Scientist: How does a nanobody grip a surface where acidic side chains sit among exposed hydrophobic ones, beside a small loop offering mostly backbone? That is the problem posed by the nucleoid-associated protein DK880_00554 from Cardinium.

The target sequence is MDITKLFGQMDQFRKKMETLQQQMGQLVLTKEAGAGLVKVTVNGNKQLTAVTIDESLFQTKDKKIIEELIIGATNLALTEIEEKIQTAIQNSTMEA

The starting nanobody is QVQLVESGGGLVQPGGSLRLSCVDSRSISDVRLMNWYRQAPGKERELVAALHGDGSTIYADSVKGRFTISRDNAKNTVYLQMRDLKPEDTAVYYCNLWRLSEIGRDPWGQGTQVTVSS

Modelled complex:
């Protein structure tokens, strides 16, 4: 096996992986709970980048509803970004 | 299929009362947040009232003291009692029941029209 050819194949693979990571960083979605009372934004690296809480929720002294809405919106966002990640990976491999 | 059905809307004179109902085909005992929203022509949908499973309530400032949200778990029903209705309350009213156990599904009903006009 030609070692130079092997290193060329490894470099191509590394560049492909870097492209996929760049694409993941650009994937963004926002999901909500309570029909918009809490919104959570996540990126393709599964990092939460924003949480928005409707001002009406501060009328109550019961913070449990806010906590539950954050949990619900976060879990939905993580589930759906996983689907976006899989689609983006699938599209990148099909372009080859 | 799971369905929410809103009812109790209609035409009413200013100062009148209506009681809206939201019936779910499933038990509502595990619902964490029960909401009523409304959408007037040309306006965005807005929260009117919310009832948390622990009993705390949230009301829009425009309806405080006039509207009361409640539930009857035995009937799988959430209510919005509306009193002292005003023309600005005219809208389609929507119920939404939010459950932590459902991944991302906040079911919406078809809405019920409330019209306040002399």
């Amino acid at each position: 096996m030609d070692i130079t050819k092997l290193f060329g194949q490894m470099d191509q693979f590394r560049k492909k992986m870097e492209t996929l990571q760049q694409q993941m960083g650009q994937l963004v979605l926002t999901k909500e709970a309570g029909a918009g009372l809490v919104k959570v934004t996540v990126n393709g690296n599964k990092q939460l980048t924003a949480v928005t809480i409707d001002e009406s929720l501060f009328q109550t002294k019961d913070k449990k509803i806010i906590e539950e809405l954050i949990i619900g919106a976060t879990n939905l966002a993580l589930t759906e970004i996983e689907e976006k990640i899989q689609t983006a990976i699938q599209n990148s491999t099909m372009e080859a | 299929q799971v369905q929410l059905v809103e009812s109790g809307g209609g035409l009413v004179q200013p100062g009148g009362s209506l009681r809206l109902s939201c019936v779910d085909s499933r038990s509502i005992s595990d619902v964490r947040l029960m909401n009523w929203y409304r959408q007037a022509p040309g306006k965005e949908r807005e929260l009117v009232a919310a009832l948390h499973g622990d009993g705390s309530t949230i009301y829009a400032d425009s309806v405080k003291g006039r509207f009361t949200i409640s539930r009857d778990n035995a009937k799988n029903t959430v209510y919005l009692q509306m009193r002292d209705l005003k023309p600005e309350d005219t809208a389609v009213y929507y119920c939404n029941l939010w459950r932590l156990s459902e991944i991302g599904r906040d079911p919406w009903g078809q809405g019920t029209q409330v019209t306040v006009s002399s």

Colleague: It has to combine nonpolar packing with well-placed polar partners. All structures and outcomes here are computed predictions, not measurements. Numbering runs sequentially along each chain, without an antibody scheme.

Scientist: With binder Arg32 to Tyr in CDR1, does the candidate still hold onto the target as well as before?

Colleague: No, it is predicted to hold far less well. Arg32 forms a salt bridge with target Glu68, which neutral tyrosine cannot replace, and no reliable pose emerges.

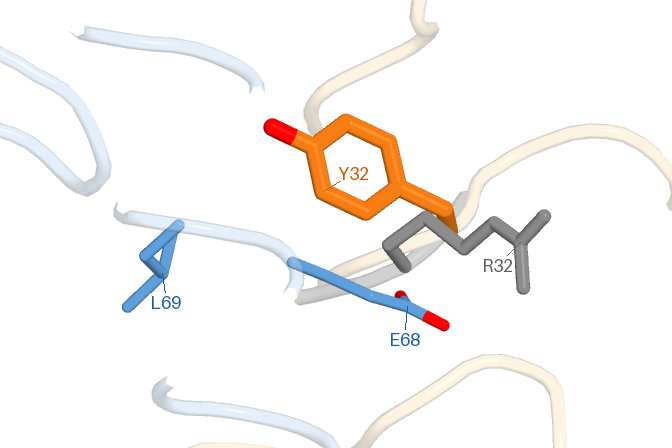
Arg32 to Tyr near target Glu68 and Leu69, with the old side chain gray, the new one orange and target residues blue. Only one of the repeated predictions is pictured each time, with dashes for its possible hydrogen bonds; the text counts only contacts that most of the models share.

Scientist: Is a candidate with binder Arg32 to Val, Leu33 to Met and Asp54 to Lys going to bind worse?

Colleague: Yes, far worse in the prediction, with no dependable pose. It gives up the salt bridge, alters the residue touching target Ile65 and Leu69, and reverses a charge near target Asp62. Their effects cannot be separated.

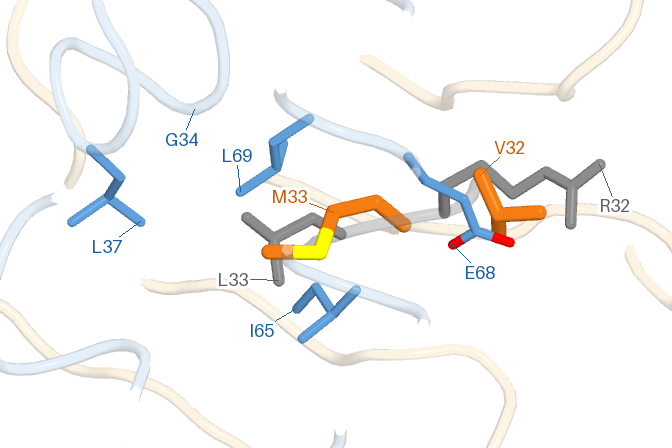
Arg32 to Val and Leu33 to Met near target Ile65, Glu68 and Leu69.

Scientist: Do binder Ser56 to His and Asp106 to Tyr strengthen binding?

Colleague: No, predicted binding gets weaker. Binder Ser56 only grazes the target, while Asp106 in CDR3 hydrogen-bonds to the backbone of target Gly34 and Ala35. Losing that bond may matter, but the new pose is uncertain.

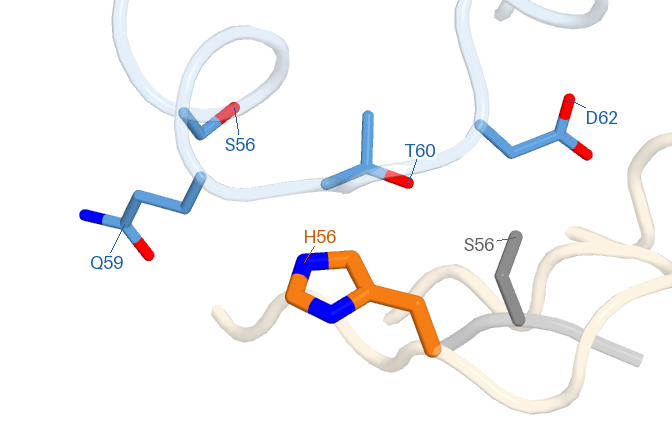
Ser56 to His near target Thr60 and Asp62.

Scientist: Would binder His52 to Trp in CDR2 be a step backward?

Colleague: Yes, modelled binding worsens. His52 hydrogen-bonds to target Asp62 and rests against Ile65. Tryptophan yields no trustworthy pose, perhaps because it is too bulky.

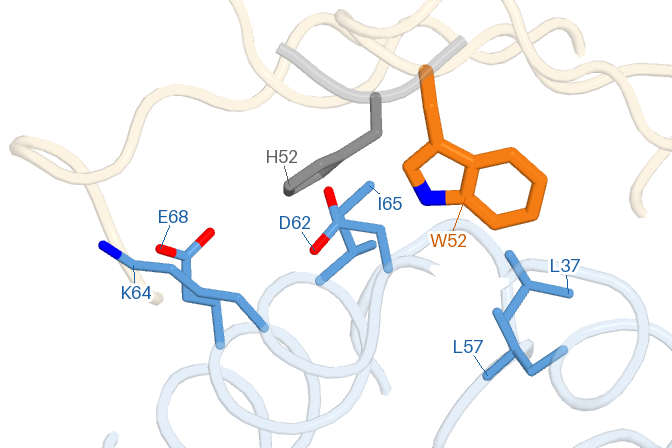
His52 to Trp near target Asp62 and Ile65.

Scientist: With binder His52 to Ile, does it hold on as well as before?

Colleague: Yes, and even better, by prediction. Isoleucine trades the hydrogen bond for packing against target Thr60, Asp62 and Ile65, although binder Leu33 loses touch with Ile65. A compact nonpolar shape seems to suit this spot. This becomes the best design so far.

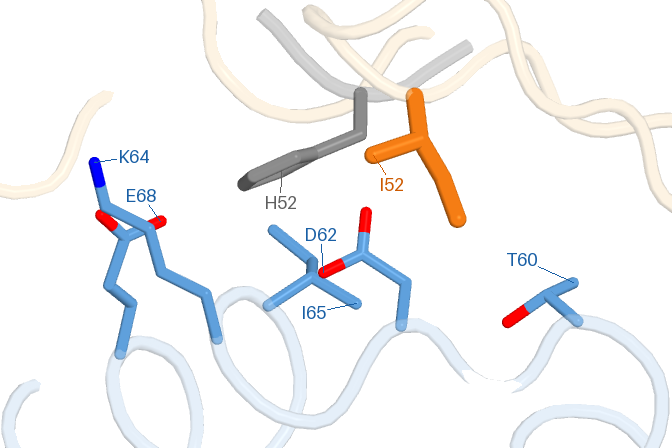
His52 to Ile near target Thr60, Asp62 and Ile65.

Scientist: Are binder Arg32 to Met, Ser56 to Ile and Asn96 to Val going to make it bind worse?

Colleague: Yes, predicted binding is far worse, and the pose is unresolved. Methionine cannot keep the salt bridge to target Glu68, but Asn96, against target Ala35, and binder Ser56 change too, so the blame is unclear.

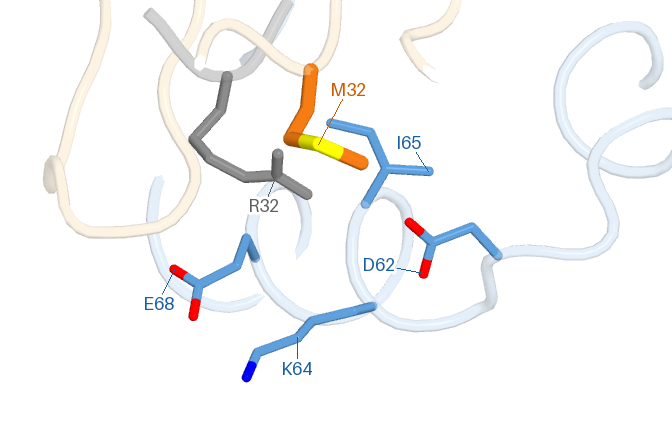
Arg32 to Met near target Lys64 and Glu68.

Scientist: Do binder Asp54 to Ser and Arg105 to Pro strengthen binding?

Colleague: Yes, they are predicted to. Asp54 puts a negative charge beside target Asp62, whereas serine hydrogen-bonds to it. That is a plausible cause, though proline, without any steady contact, could help by stiffening CDR3. Both substitutions join the best design so far.

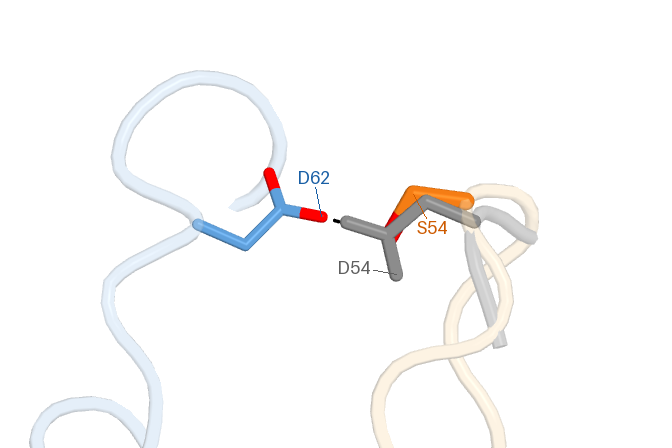
Asp54 to Ser beside target Asp62.

Scientist: Would binder Ile52 to Val with Ile103 to Ser be a step backward?

Colleague: No, more like standing still in the prediction. Valine keeps target Ile65 but loses Asp62, and serine gives up target Leu76 and Thr79. A new hydrogen bond from binder Asn35 to target Gly34's backbone may compensate. Neither substitution is kept.

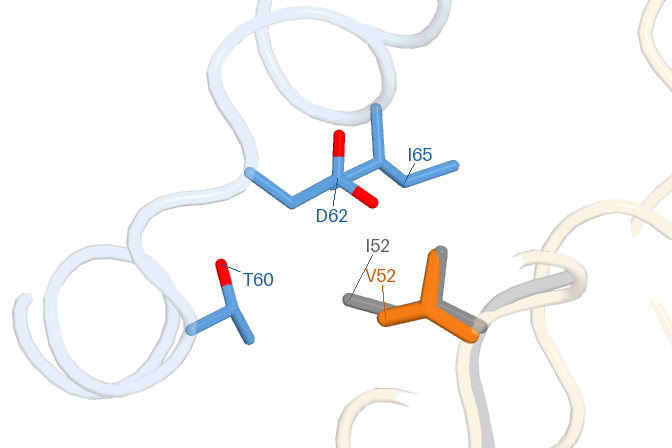
Ile52 to Val near target Asp62 and Ile65.

Scientist: With binder Leu33 to Gly, does the candidate hold on as well?

Colleague: No, its predicted hold is far weaker, with no settled pose. Leucine lies against target Leu69. Glycine removes that hydrophobic side chain and may also loosen CDR1.

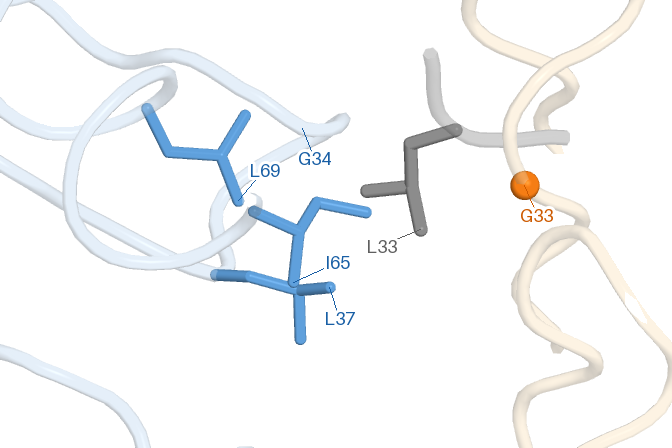
Leu33 to Gly near target Leu37, Ile65 and Leu69.

Scientist: Is binder Ile58 to Thr going to make it bind worse?

Colleague: Yes, worse as modelled. Isoleucine covers target Ser56, Leu57 and Gln59. The smaller, more polar threonine meets only target Thr60, which binder Ser56 stops touching. Nonpolar coverage appears useful here.

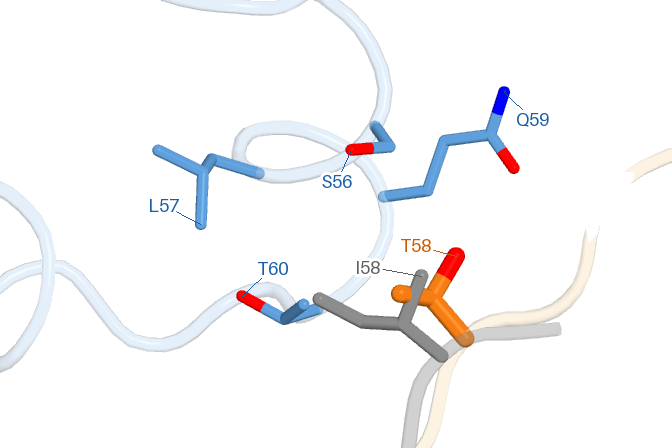
Ile58 to Thr near target Ser56, Leu57, Gln59 and Thr60.

Scientist: Do binder Tyr59 to Lys and Leu100 to Arg strengthen binding?

Colleague: No, predicted binding stays about the same, and neither is kept. Lys59 preserves the backbone hydrogen bond to target Gln59. Arg100 gains a salt bridge to target Glu68, but loses Ile71 and approaches the positive Lys64, while binder Arg32 stops packing against Glu68. These changes may cancel.

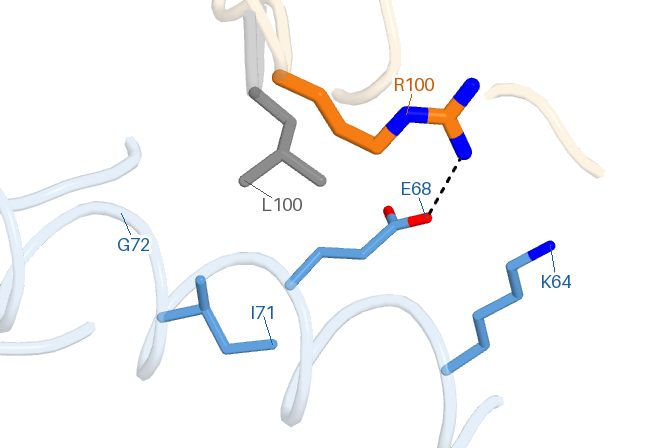
Leu100 to Arg near target Lys64, Glu68 and Ile71.

Scientist: Would binder Ser56 to Val, Tyr59 to Val and Leu100 to Met be a step backward?

Colleague: Yes, computed binding worsens. Val56 still touches target Thr60, and Met100 still touches target Glu68 and Ile71. Val59 loses the backbone bond to target Gln59, a possible cause, even though binder Asn35 gains a bond to target Gly34.

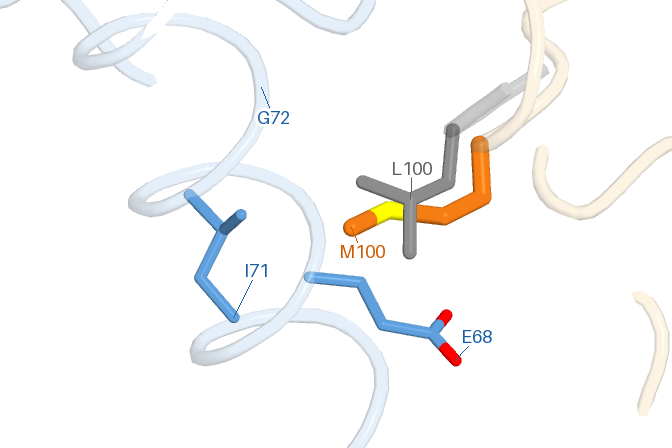
Leu100 to Met near target Glu68, Ile71 and Gly72.

Scientist: With binder Ile52 to Phe and Ile58 to Thr, does it hold on as well?

Colleague: No, far less well in the prediction. Phenylalanine reaches target Leu57, Thr60 and Ile65 but leaves Asp62, and threonine retains only target Ser56. The drop exceeds that from Thr58 alone, suggesting the ring fits poorly despite its contacts.

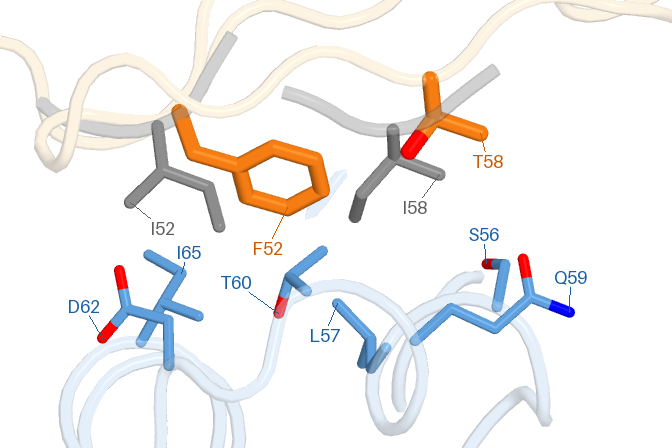
Ile52 to Phe and Ile58 to Thr near target Ser56, Leu57, Thr60 and Ile65.

Scientist: Is a candidate with binder Ile52 to Pro and Ser54 to Trp going to bind worse?

Colleague: Yes, far worse by prediction, and no convincing pose forms. Proline may distort CDR2 where isoleucine meets target Ile65, and tryptophan replaces the small hydrogen-bond partner of target Asp62. Either could be responsible.

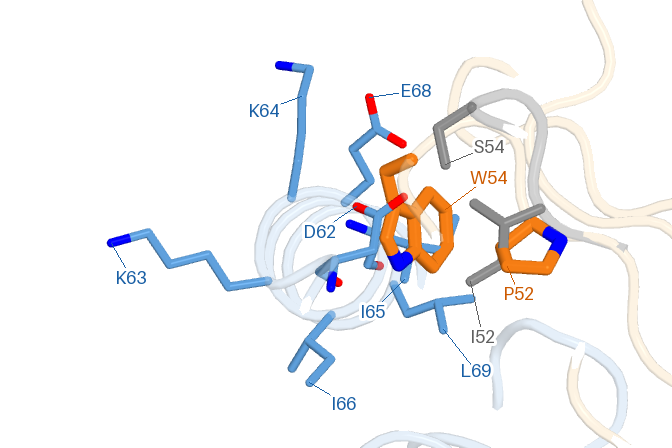
Ile52 to Pro and Ser54 to Trp, laid onto the earlier design's pose, near target Asp62 and Ile65.

Scientist: Does binder Ile52 to Lys strengthen binding?

Colleague: No, predicted binding gets much weaker, without a reliable pose. Target Asp62 is nearby, but isoleucine also packs against target Ile65, where burying a charge is probably costly.

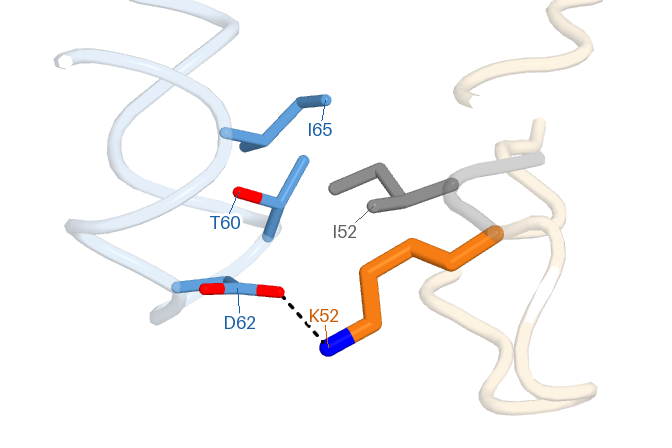
Ile52 to Lys near target Thr60, Asp62 and Ile65.

Scientist: Would binder Arg32 to Phe with Ser56 to Asn be a step backward?

Colleague: Yes, a large one in the prediction, leaving the pose undetermined. Binder Ser56's contact with target Thr60 may suffer. The likelier cause is losing the salt bridge to target Glu68, given how tyrosine alone fares at position 32.

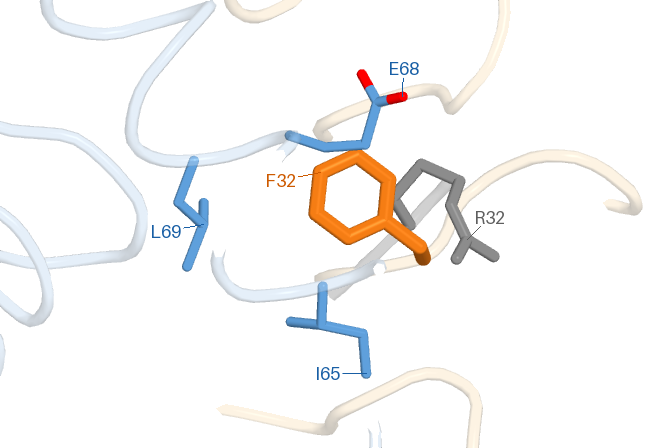
Arg32 to Phe near target Ile65, Glu68 and Leu69.

Scientist: With binder Ser29 to Phe, Gly53 to Ser and Trp98 to Phe, does it hold on as well?

Colleague: Yes, and it is predicted to hold better. Phe98 in CDR3 keeps target Ala33, Glu68 and Leu69, exchanging Gly34 for Gly72. Binder Asn35 now bonds to target Gly34's backbone, and binder Leu33 shifts from target Leu69 to Leu37. The smaller ring may allow closer seating, although positions 29 and 53, with no steady contacts, could act indirectly. All three enter the best design so far.

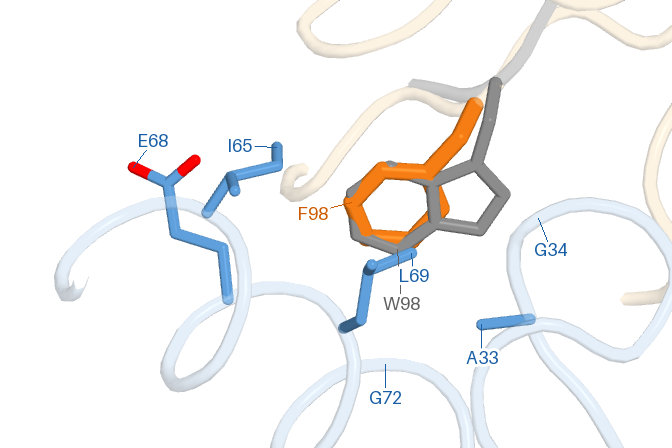
Trp98 to Phe near target Ala33, Glu68, Leu69 and Gly72.

Scientist: Is binder Asp106 to Glu going to make it bind worse?

Colleague: No, about equally, as modelled. Aspartate now only brushes the target's loop, while the longer glutamate touches target Ala33 and hydrogen-bonds to the backbone of Gly34 and Ala35. The contacts don't explain why nothing improves, and Asp106 stays.

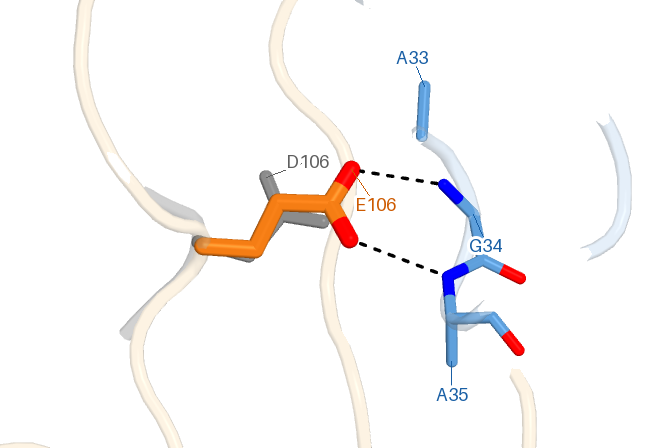
Asp106 to Glu near target Ala33, Gly34 and Ala35.

Scientist: Which design comes out best overall?

Colleague: The one carrying Ser29 to Phe, His52 to Ile, Gly53 to Ser, Asp54 to Ser, Trp98 to Phe and Arg105 to Pro. It is predicted to bind far better than the start, with moderate confidence in its interface.

Its sequence is QVQLVESGGGLVQPGGSLRLSCVDSRSIFDVRLMNWYRQAPGKERELVAALISSGSTIYADSVKGRFTISRDNAKNTVYLQMRDLKPEDTAVYYCNLFRLSEIGPDPWGQGTQVTVSS

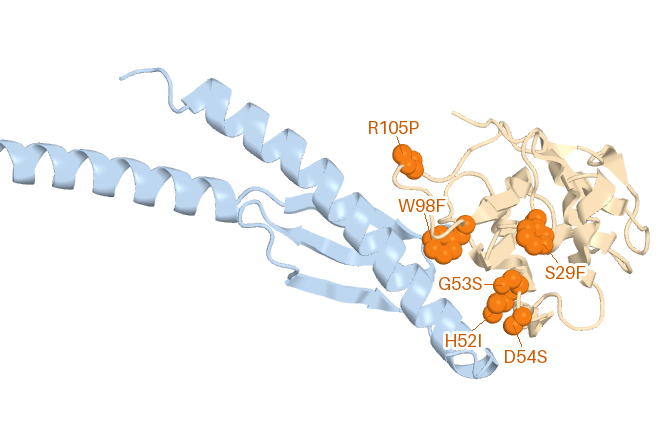
The final complex, with the target pale blue, the binder pale orange and side chains that differ from the start as orange spheres.

Scientist: So what does this target want from a binder?

Colleague: The predictions favor hydrophobic packing flanked by specific polar partners. On the binder, that means Leu33 against target Leu37 and Ile65, a compact branched residue at 52 against target Ile65, and Ile58 over target Leu57. Phe98 covers target Leu69 and Gly72, though its benefit is not isolated, and Leu100 meets target Ile71.

For polar contacts, they favor binder Arg32 facing target Glu68 and a small neutral donor such as Ser54 facing target Asp62. In the final model, binder Asn35 and Asn96 bond to the backbone of the target's Gly34–Ala35 loop, and framework Arg45 pairs with target Glu32.

They argue against replacing Arg32, stripping the side chain from 33, putting threonine at 58, or placing a large ring or lysine at 52. Extra contacts alone do not guarantee better predicted binding.